# Reading a nanobody interface on an endonuclease

The starting design is a 122-residue nanobody that sets all three of its binding loops, CDR1 to CDR3, against helices and loops of an endonuclease.

Target: MNRDERVLRALVDAHGRTYAEEAGIRLRDTPQPLYRLLVLAQLLSARIRGSVAVATARALHEAGLRDPRRMGGTGRQRRVDALGRGGYRRYDERTASQLTEAAGLLTERWGGDLRRLRQEADGEATALRRLLQEFPGVGPTGADIFLREAQRVWPEVAPYLDRKALQGADRLGLPQDPDRLVELAGETEPAVLAAALVRAAVDRDVVRDCLDRAG

Starting nanobody: EVQLLESGGGLVQPGGSLRLSCAASGFTFSDYTMSWVRQAPGKGPEWVSGIYPRSSYIYYADSVKGRFTISRDNSKNTLYLQMNSLRAEDTAVYYCAKKDTGSDGITITIYRGQGTLVTVSS

Predicted starting complex, target first:
Amino acid sequence: MNRDERVLRALVDAHGRTYAEEAGIRLRDTPQPLYRLLVLAQLLSARIRGSVAVATARALHEAGLRDPRRMGGTGRQRRVDALGRGGYRRYDERTASQLTEAAGLLTERWGGDLRRLRQEADGEATALRRLLQEFPGVGPTGADIFLREAQRVWPEVAPYLDRKALQGADRLGLPQDPDRLVELAGETEPAVLAAALVRAAVDRDVVRDCLDRAG
Amino acid sequence: EVQLLESGGGLVQPGGSLRLSCAASGFTFSDYTMSWVRQAPGKGPEWVSGIYPRSSYIYYADSVKGRFTISRDNSKNTLYLQMNSLRAEDTAVYYCAKKDTGSDGITITIYRGQGTLVTVSS
């Protein structure tokens, strides 16, 4: 096993948990888990700690805000309170409004079902990326987060190893080449690979741990 | 120049089987993930199955799991799809596809052949 394979194996073994898994989302190609992922992607794209974004996504779920109908039908203060229980206090009023608006758009345009958005994209990853950005609070970063996670159940976008994932590879001294990284990853599915690489991109302790384990 | 040539399609009754092949040339076949994509009349493309360069990871669409088997022979530059227990809804043009992921990690160029028609009808 060469050096690059050892480093990638160490990364995946120790840090190969997807963000959806961390947030308690059993991701399937069905409406509710996909909606939960959209909310998580919006929160992770905010300028807050990832742990706060994950905790907030869990708090919204625990408060019963699990689908666009419930998200849109709940009073604004309940959304703000749920954000606060997750530790998300800065810009919580704006985020609460964006969640309502996004739930409305999803309901009106795609019947509450992100699989209809997938169908509109007609098998094209770039179309998916563009359509996701129509949601209030979801920009390029949020769309990339969603697609990195969703490639587990939406294989048309795999491998999705965006700039953040490639930055993680660079920090580990790995090739910044998506097709080469897939080859090095062996049996590791693309969503797990992408999440592990992103963790190396955002946390120097992950890089240090991974290199120590490979060494 | 990337060239992909699908073959093995035809007319088959429900419950029947077909084996599709894709001859590849113009690139180092063993270095790339290969996929089968199908397109039924009036519908968008569906990514049916994919296989990693060393056959180390394989995915299937839920609609075909347990009925279809993807494989590759890197020594012959050939991709295969064994289709069993065929249903009317499997009727489509089937394409062999190679994905090139750009340096940005999200721009994807898809190379595919002209396809082979599979018709499942009584």

Nothing here has been measured: structures and effects on binding are all model predictions. Numbering runs sequentially along each chain, without an antibody scheme.

The site mixes acidic side chains with prolines. In the binder's CDR2, Y52, Y57 and Y59 rest on a surface that includes target P155, V182 and P190. CDR3 reaches target P178 and D179 and runs beside the target's Y160–D162 loop, while CDR1 lies near target E183. Framework residues P45 and W47 meet target D122 and E156.

Each candidate carries substitutions in the nanobody and is compared with the reference, the best design so far.

## 1. Y52K, Y57V, G105I, I106N

Q: Y52 and Y57 flank target P190, G105 forms a backbone hydrogen bond with target L161, and I106 lies against target R129, Y160 and D162. What follows from Y52K, Y57V, G105I and I106N?

A: A large predicted loss, with no reliable placement of the nanobody. Removing two rings and a hydrophobic CDR3 side chain probably strips away packing, although the substitutions cannot be judged separately.

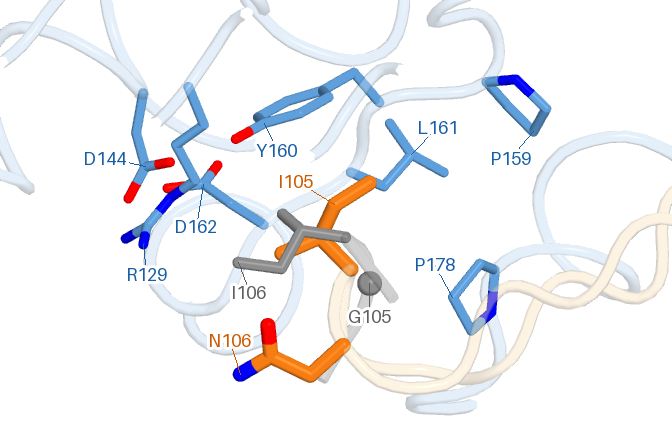
G105I and I106N overlaid on the earlier pose near target R129, Y160, L161 and D162, with old side chains gray, new ones orange and target residues blue. Only one of the repeated predictions is pictured each time, with dashes for its possible hydrogen bonds; a bond that most other predictions lack is treated as absent in the text.

## 2. S56Q, I106H

Q: S56 hydrogen-bonds to the backbone of target G186, and I106 leans on target R129, Y160 and D162. How do S56Q and I106H fare?

A: The predicted loss is large and the pose uncertain. Glutamine may be too long for serine's close approach, and histidine's ring may fit poorly where a branched side chain sits.

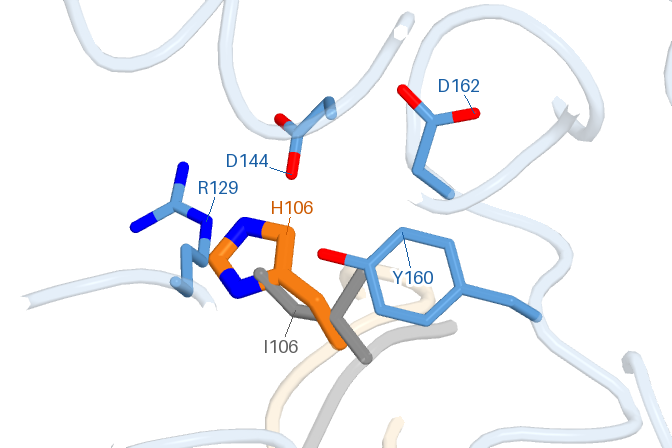
I106H beside target R129, D144, Y160 and D162.

## 3. D31S, P53T, D100S, G102S

Q: D31 sits near target E183 and D100 near target D179. P53 has no lasting contact, and G102 grazes target P178. What do D31S, P53T, D100S and G102S do?

A: They bring a predicted gain, and all four enter the reference. S31 hydrogen-bonds to target E183 and, through its backbone, to target R180. T53 rests against E183, while S100 and S102 brush target D179 and P178. A few contacts lapse, including R54's bond to the target backbone. Replacing two acids that face acids plausibly relieves repulsion, though no substitution is isolated.

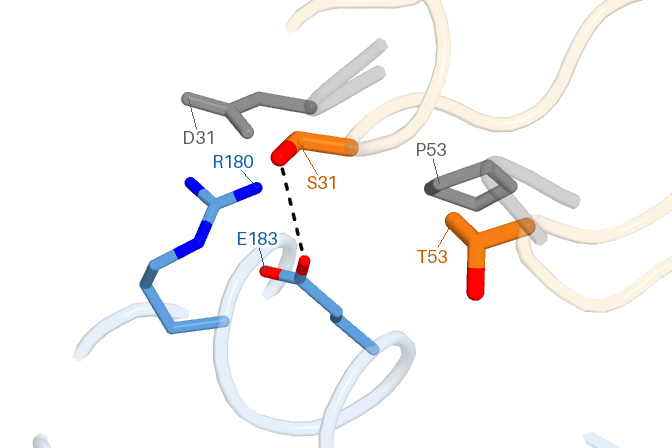
D31S and P53T with target R180 and E183.

## 4. S31E, Y52L, S56D, K99M

Q: S31 bonds to target R180 and E183, and Y52 covers target V182 and P190. S56 and K99 bond to the target backbone, at G186 and at P155 and A158 respectively. What about S31E, Y52L, S56D and K99M?

A: The model finds no convincing pose and predicts a large loss. New carboxylates beside target E183 and E187 are likely liabilities, as is the missing ring.

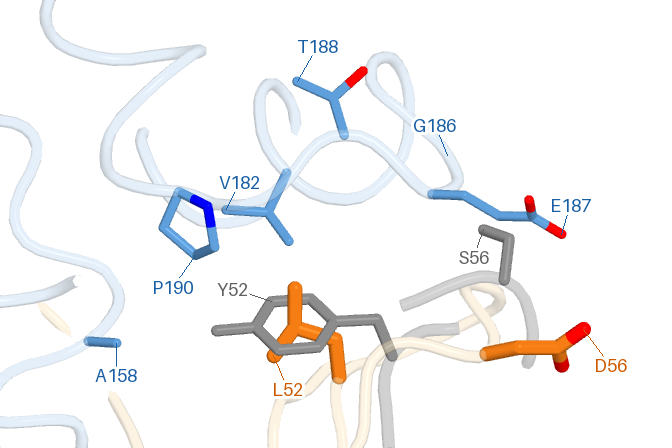
Y52L and S56D near target V182, G186, E187 and P190.

## 5. S31R, Y32I, Y52N, T53L

Q: S31 and T53 meet target E183, Y32 lies on target D179, and Y52 on target V182 and P190. Where do S31R, Y32I, Y52N and T53L lead?

A: To a large predicted loss, without a dependable pose. Arginine could in principle pair with E183, but any such benefit seems outweighed, perhaps by the removal of two tyrosines.

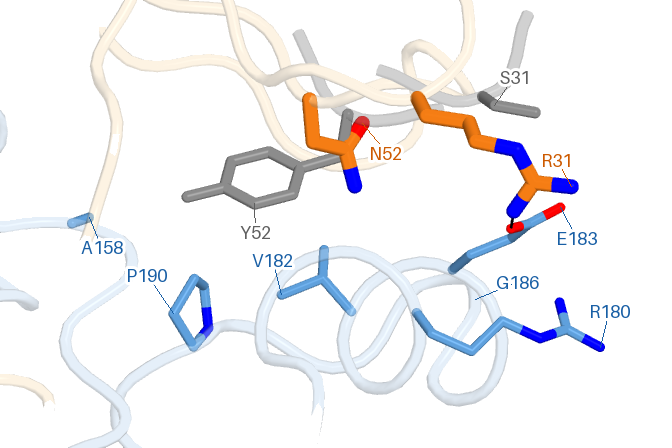
S31R and Y52N near target R180, V182, E183 and P190.

## 6. R54V, G105T

Q: R54 forms a salt bridge with target E5, and G105 pairs backbones with target L161. What happens with R54V and G105T?

A: A large loss is predicted, and the placement becomes doubtful. Valine cannot form a salt bridge, and threonine may crowd the backbone pairing or restrict a conformation open to glycine. Either could be responsible.

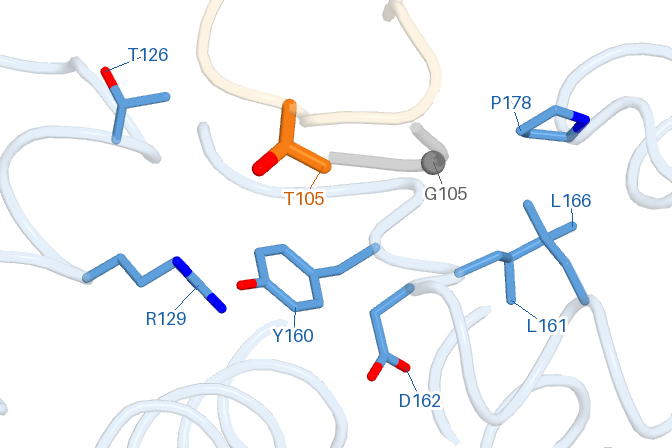
G105T overlaid on the earlier pose beside target Y160, L161 and D162.

## 7. T33P, T53D, Y59N, S103I

Q: T53 contacts target E183 and Y59 target P155, while T33 and S103 skim target V182 and L166. How does the design respond to T33P, T53D, Y59N and S103I?

A: With a large predicted loss and no settled pose. D53 would put an acid next to E183, asparagine offers P155 less surface, and proline may distort CDR1.

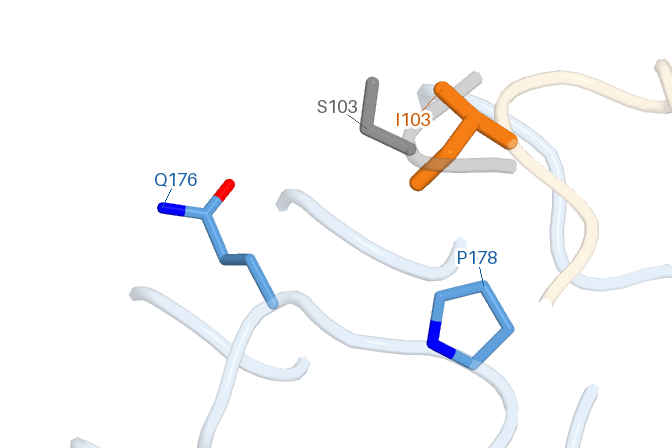
S103I overlaid on the earlier pose near target Q176 and P178.

## 8. R54K, Y57F, S103I, I108L

Q: R54 pairs with target E5, Y57 lies on target E189 and P190, S103 grazes target L166, and I108 meets target V157. What comes of R54K, Y57F, S103I and I108L?

A: Although three substitutions are conservative, the predicted loss is large. The nanobody shifts: F57 spreads across target E187 to P190, but K54, I103 and L108 hold no steady contacts, and S31 loses its hydrogen bonds. Side-chain shape appears to matter beyond chemical class.

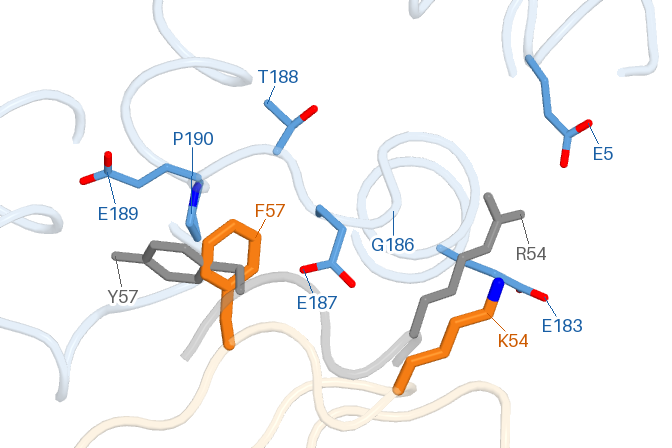
Y57F and R54K with target E5, E183 and E187 to P190.

## 9. S56T, K99M, I106T, T109N

Q: S56 bonds to the target backbone at G186, and K99 at P155 and A158. I106 touches target R129, Y160 and D162, and T109 has no steady partner. What do S56T, K99M, I106T and T109N yield?

A: A predicted gain, making this the reference. T56 rests on target E187, T106 keeps Y160 and D162, M99 makes only glancing contacts, and N109 stays free. Framework P45 and W47 pick up target D122 and G123.

Threonine preserves isoleucine's branching while adding a hydroxyl, which may suit the charged surroundings of position 106. Yet several hydrogen bonds disappear, so the contacts do not fully explain the gain. K99M also appears in candidate 4, a reminder that a group's outcome is no verdict on each member.

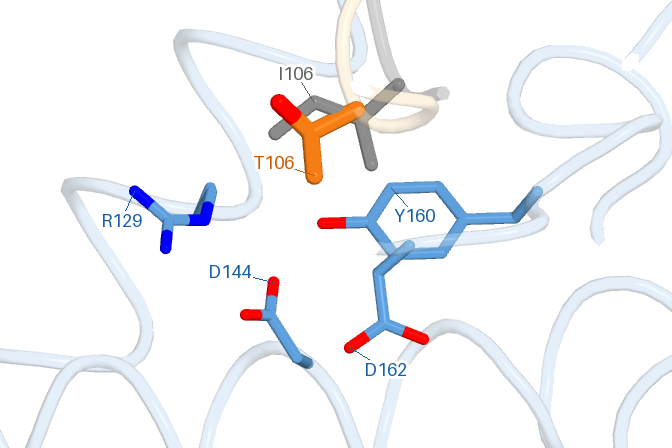
I106T among target R129, D144, Y160 and D162.

## 10. S31T, Y59A, D104P, G105D

Q: S31 bonds to target E183, Y59 covers target P155, D104 skims the target around D162, and G105 pairs with target L161. What is the effect of S31T, Y59A, D104P and G105D?

A: The pose is unresolved and the predicted loss large. Proline and aspartate may disrupt CDR3's backbone pairing, while alanine gives up the ring against P155.

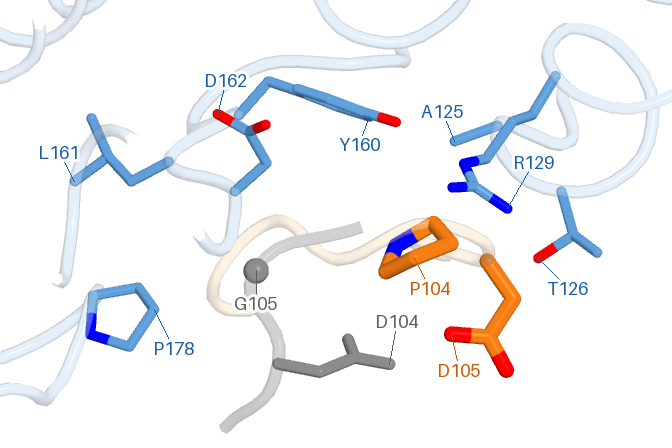
D104P and G105D overlaid on the earlier pose near target Y160, L161 and D162.

## 11. S31L, Y59I, T101W, T106Y

Q: S31 meets target E183 and Y59 target P155. T101 hydrogen-bonds with target P159 and D179, and T106 sits on target Y160 and D162. How do S31L, Y59I, T101W and T106Y compare?

A: They give a large predicted loss in a shifted pose. L31 and I59 still touch the target, W101 spreads onto target Y160 to D162, and Y106 bonds to target R163. However, binder Y52, R54 and T56 lose packing. The bulkier CDR3 may lever CDR2 out of place.

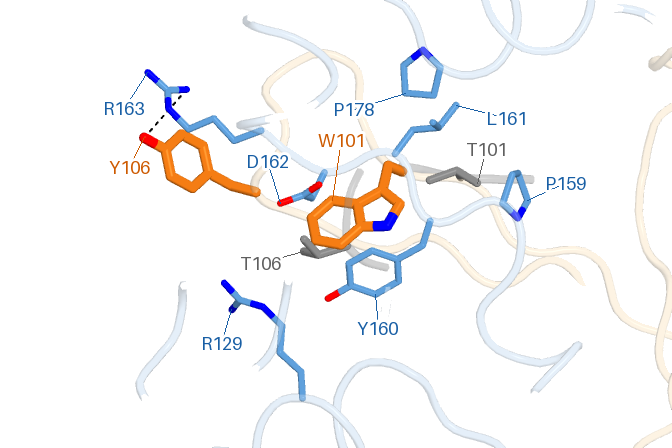
T101W and T106Y with target P159 to R163 and P178.

## 12. S31T, T53R, R54N, T107S

Q: S31 bonds to target E183, and R54 lies along target G186 and E187. T53 lightly touches target V182 and G186, as T107 does target T126. What about S31T, T53R, R54N and T107S?

A: A large predicted loss follows, with no trustworthy pose. An arginine at 53 probably cannot stand in for one at 54, since neighbouring side chains point in different directions.

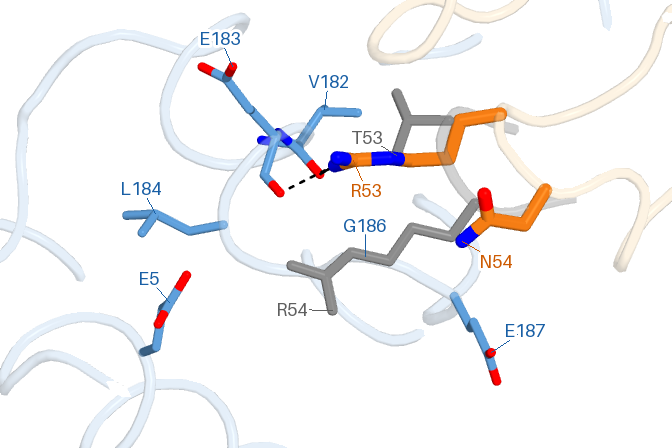
T53R and R54N near target E5, E183, G186 and E187.

## 13. S31Y, D104Y

Q: S31 bonds to target E183, while D104 brushes target L161 to R163 and L166. What do S31Y and D104Y change?

A: The model predicts a large loss and cannot place the binder confidently. Tyrosine keeps serine's hydroxyl but carries it much farther out, probably overshooting E183. The ring at 104 may also contribute.

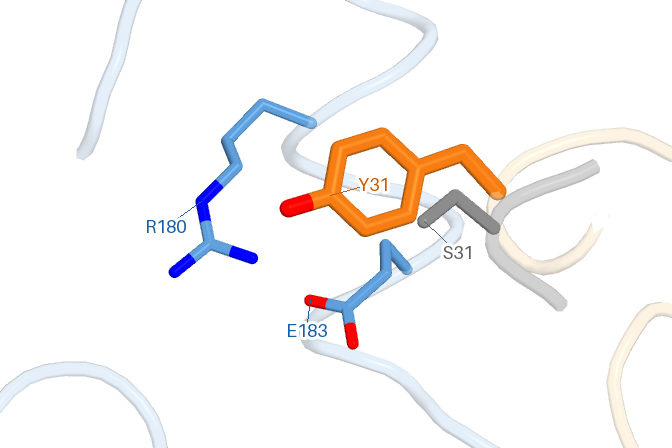
S31Y beside target R180 and E183.

## 14. M99Y, T101V, D104Y, T106W

Q: M99 grazes the target around E156, and D104 around D162. T101 bonds to the backbone of target P159, and T106 contacts target Y160 and D162. Where do M99Y, T101V, D104Y and T106W take the design?

A: To a large predicted loss and an uncertain pose. Three new aromatics may overcrowd CDR3, and valine copies threonine's shape without its hydrogen-bonding hydroxyl.

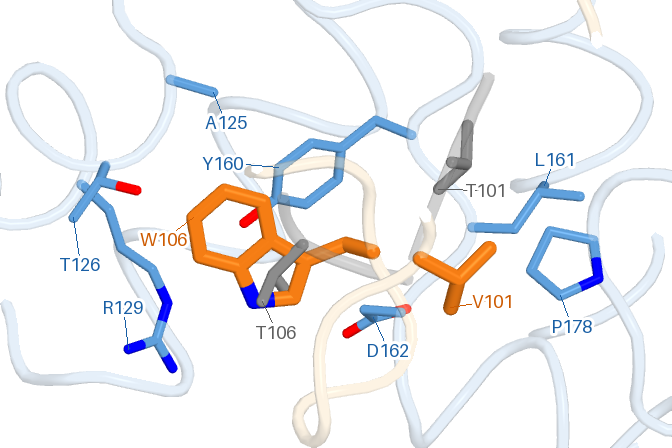
T106W and T101V near target R129, Y160, D162 and P178.

## 15. R54Y, Y57N

Q: R54 rests on target G186 and E187, and Y57 on target E189. What results from R54Y and Y57N?

A: The predicted loss is large, and no clear pose emerges. CDR2 gives up a positive charge beside an acidic stretch, and a ring at 54 apparently does not compensate for one removed at 57.

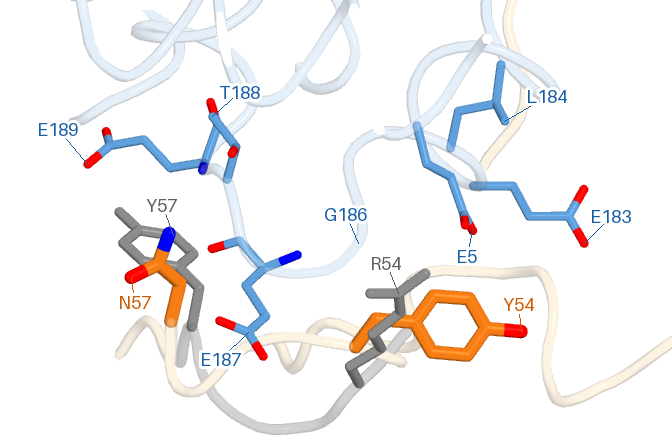
R54Y and Y57N overlaid on the earlier pose near target E5, G186, E187 and E189.

## 16. F29V, T53Y, S103P, T106I

Q: F29 has no steady target contact. T53 skims target V182 and G186, S103 skims target L166 and P178, and T106 lies on target Y160 and D162. How do F29V, T53Y, S103P and T106I fare?

A: They produce a large predicted loss. Y53 bonds to target E183 and I106 regains target R129, while contacts at 29 and 103 are unchanged. Meanwhile S31 lets go of E183, and Y32 of target D179. The new tyrosine may be displacing CDR1.

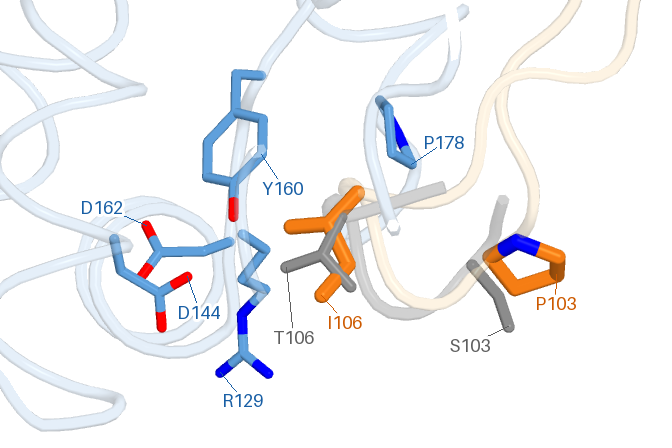
T106I and S103P with target R129, Y160, D162 and P178.

## 17. T56K, Y59L, S100K, G105I

Q: T56 touches target E187, Y59 covers target P155, S100 hydrogen-bonds to target D179, and G105 pairs with target L161. What follows from T56K, Y59L, S100K and G105I?

A: A large predicted loss, with placement in doubt. The lysines complement nearby acids in charge but may be too long. Disturbing G105 or Y59 is an equally plausible cause.

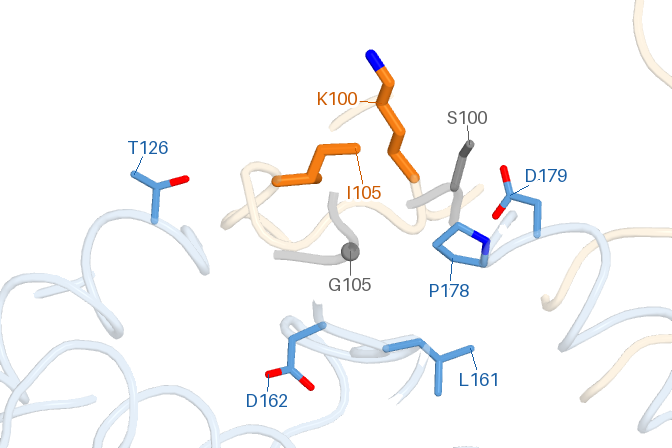
G105I and S100K overlaid on the earlier pose near target L161, D162 and D179.

## 18. F29V, I58L

Q: Neither F29 in CDR1 nor I58 in CDR2 keeps contact with the target. What do F29V and I58L do?

A: They give a predicted gain, and both are kept. Neither new residue holds a target contact, but S31 recovers its backbone bond to target R180, and T53 settles against target V182 and E183. S31 and R54 lose some packing. The loops may be adjusting from within, though direct contacts cannot explain the result.

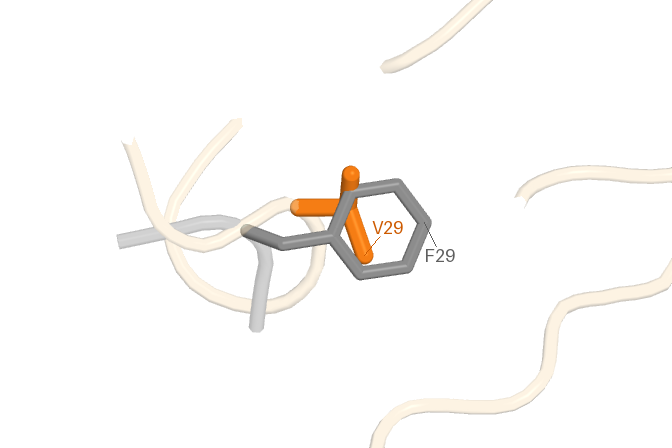
F29V, with no target residue near enough to be drawn.

## What this target wants

Candidate 18 is the best design overall, with a large predicted gain over the start. It carries F29V, D31S, P53T, S56T, I58L, K99M, D100S, G102S, I106T and T109N.

Final nanobody: EVQLLESGGGLVQPGGSLRLSCAASGFTVSSYTMSWVRQAPGKGPEWVSGIYTRSTYLYYADSVKGRFTISRDNSKNTLYLQMNSLRAEDTAVYYCAKMSTSSDGTTINIYRGQGTLVTVSS

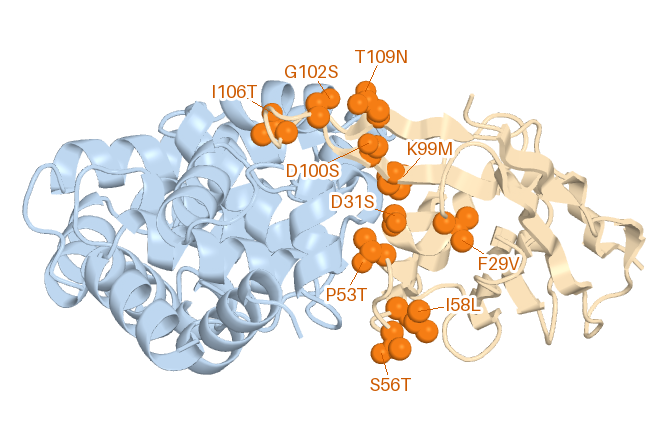
The final complex, with the target pale blue, the binder pale orange and side chains that differ from the start as orange spheres.

The predictions favor small, neutral hydrogen-bonding residues facing the target's acidic helix: binder S31 and T53 at target E183, and binder S100 and T101 at target D179. They also favor tyrosines at binder positions 32, 52, 57 and 59, against target D179, P190, E189 and P155. Binder R54 supplies a salt bridge to target E5, S55 bonds to the target backbone at G186 and E187, and framework P45 and W47 extend the packing.

In CDR3, the preferred arrangement keeps G105 paired with target L161, a compact T106 on target Y160 and D162, and I108 against target A125 and V157.

The predictions disfavor acids facing acids, bulky residues at 31, 53 or 106, any side chain at 105, and removal of the CDR2 tyrosines. Because every candidate combines substitutions, these preferences are inferences from recurring patterns.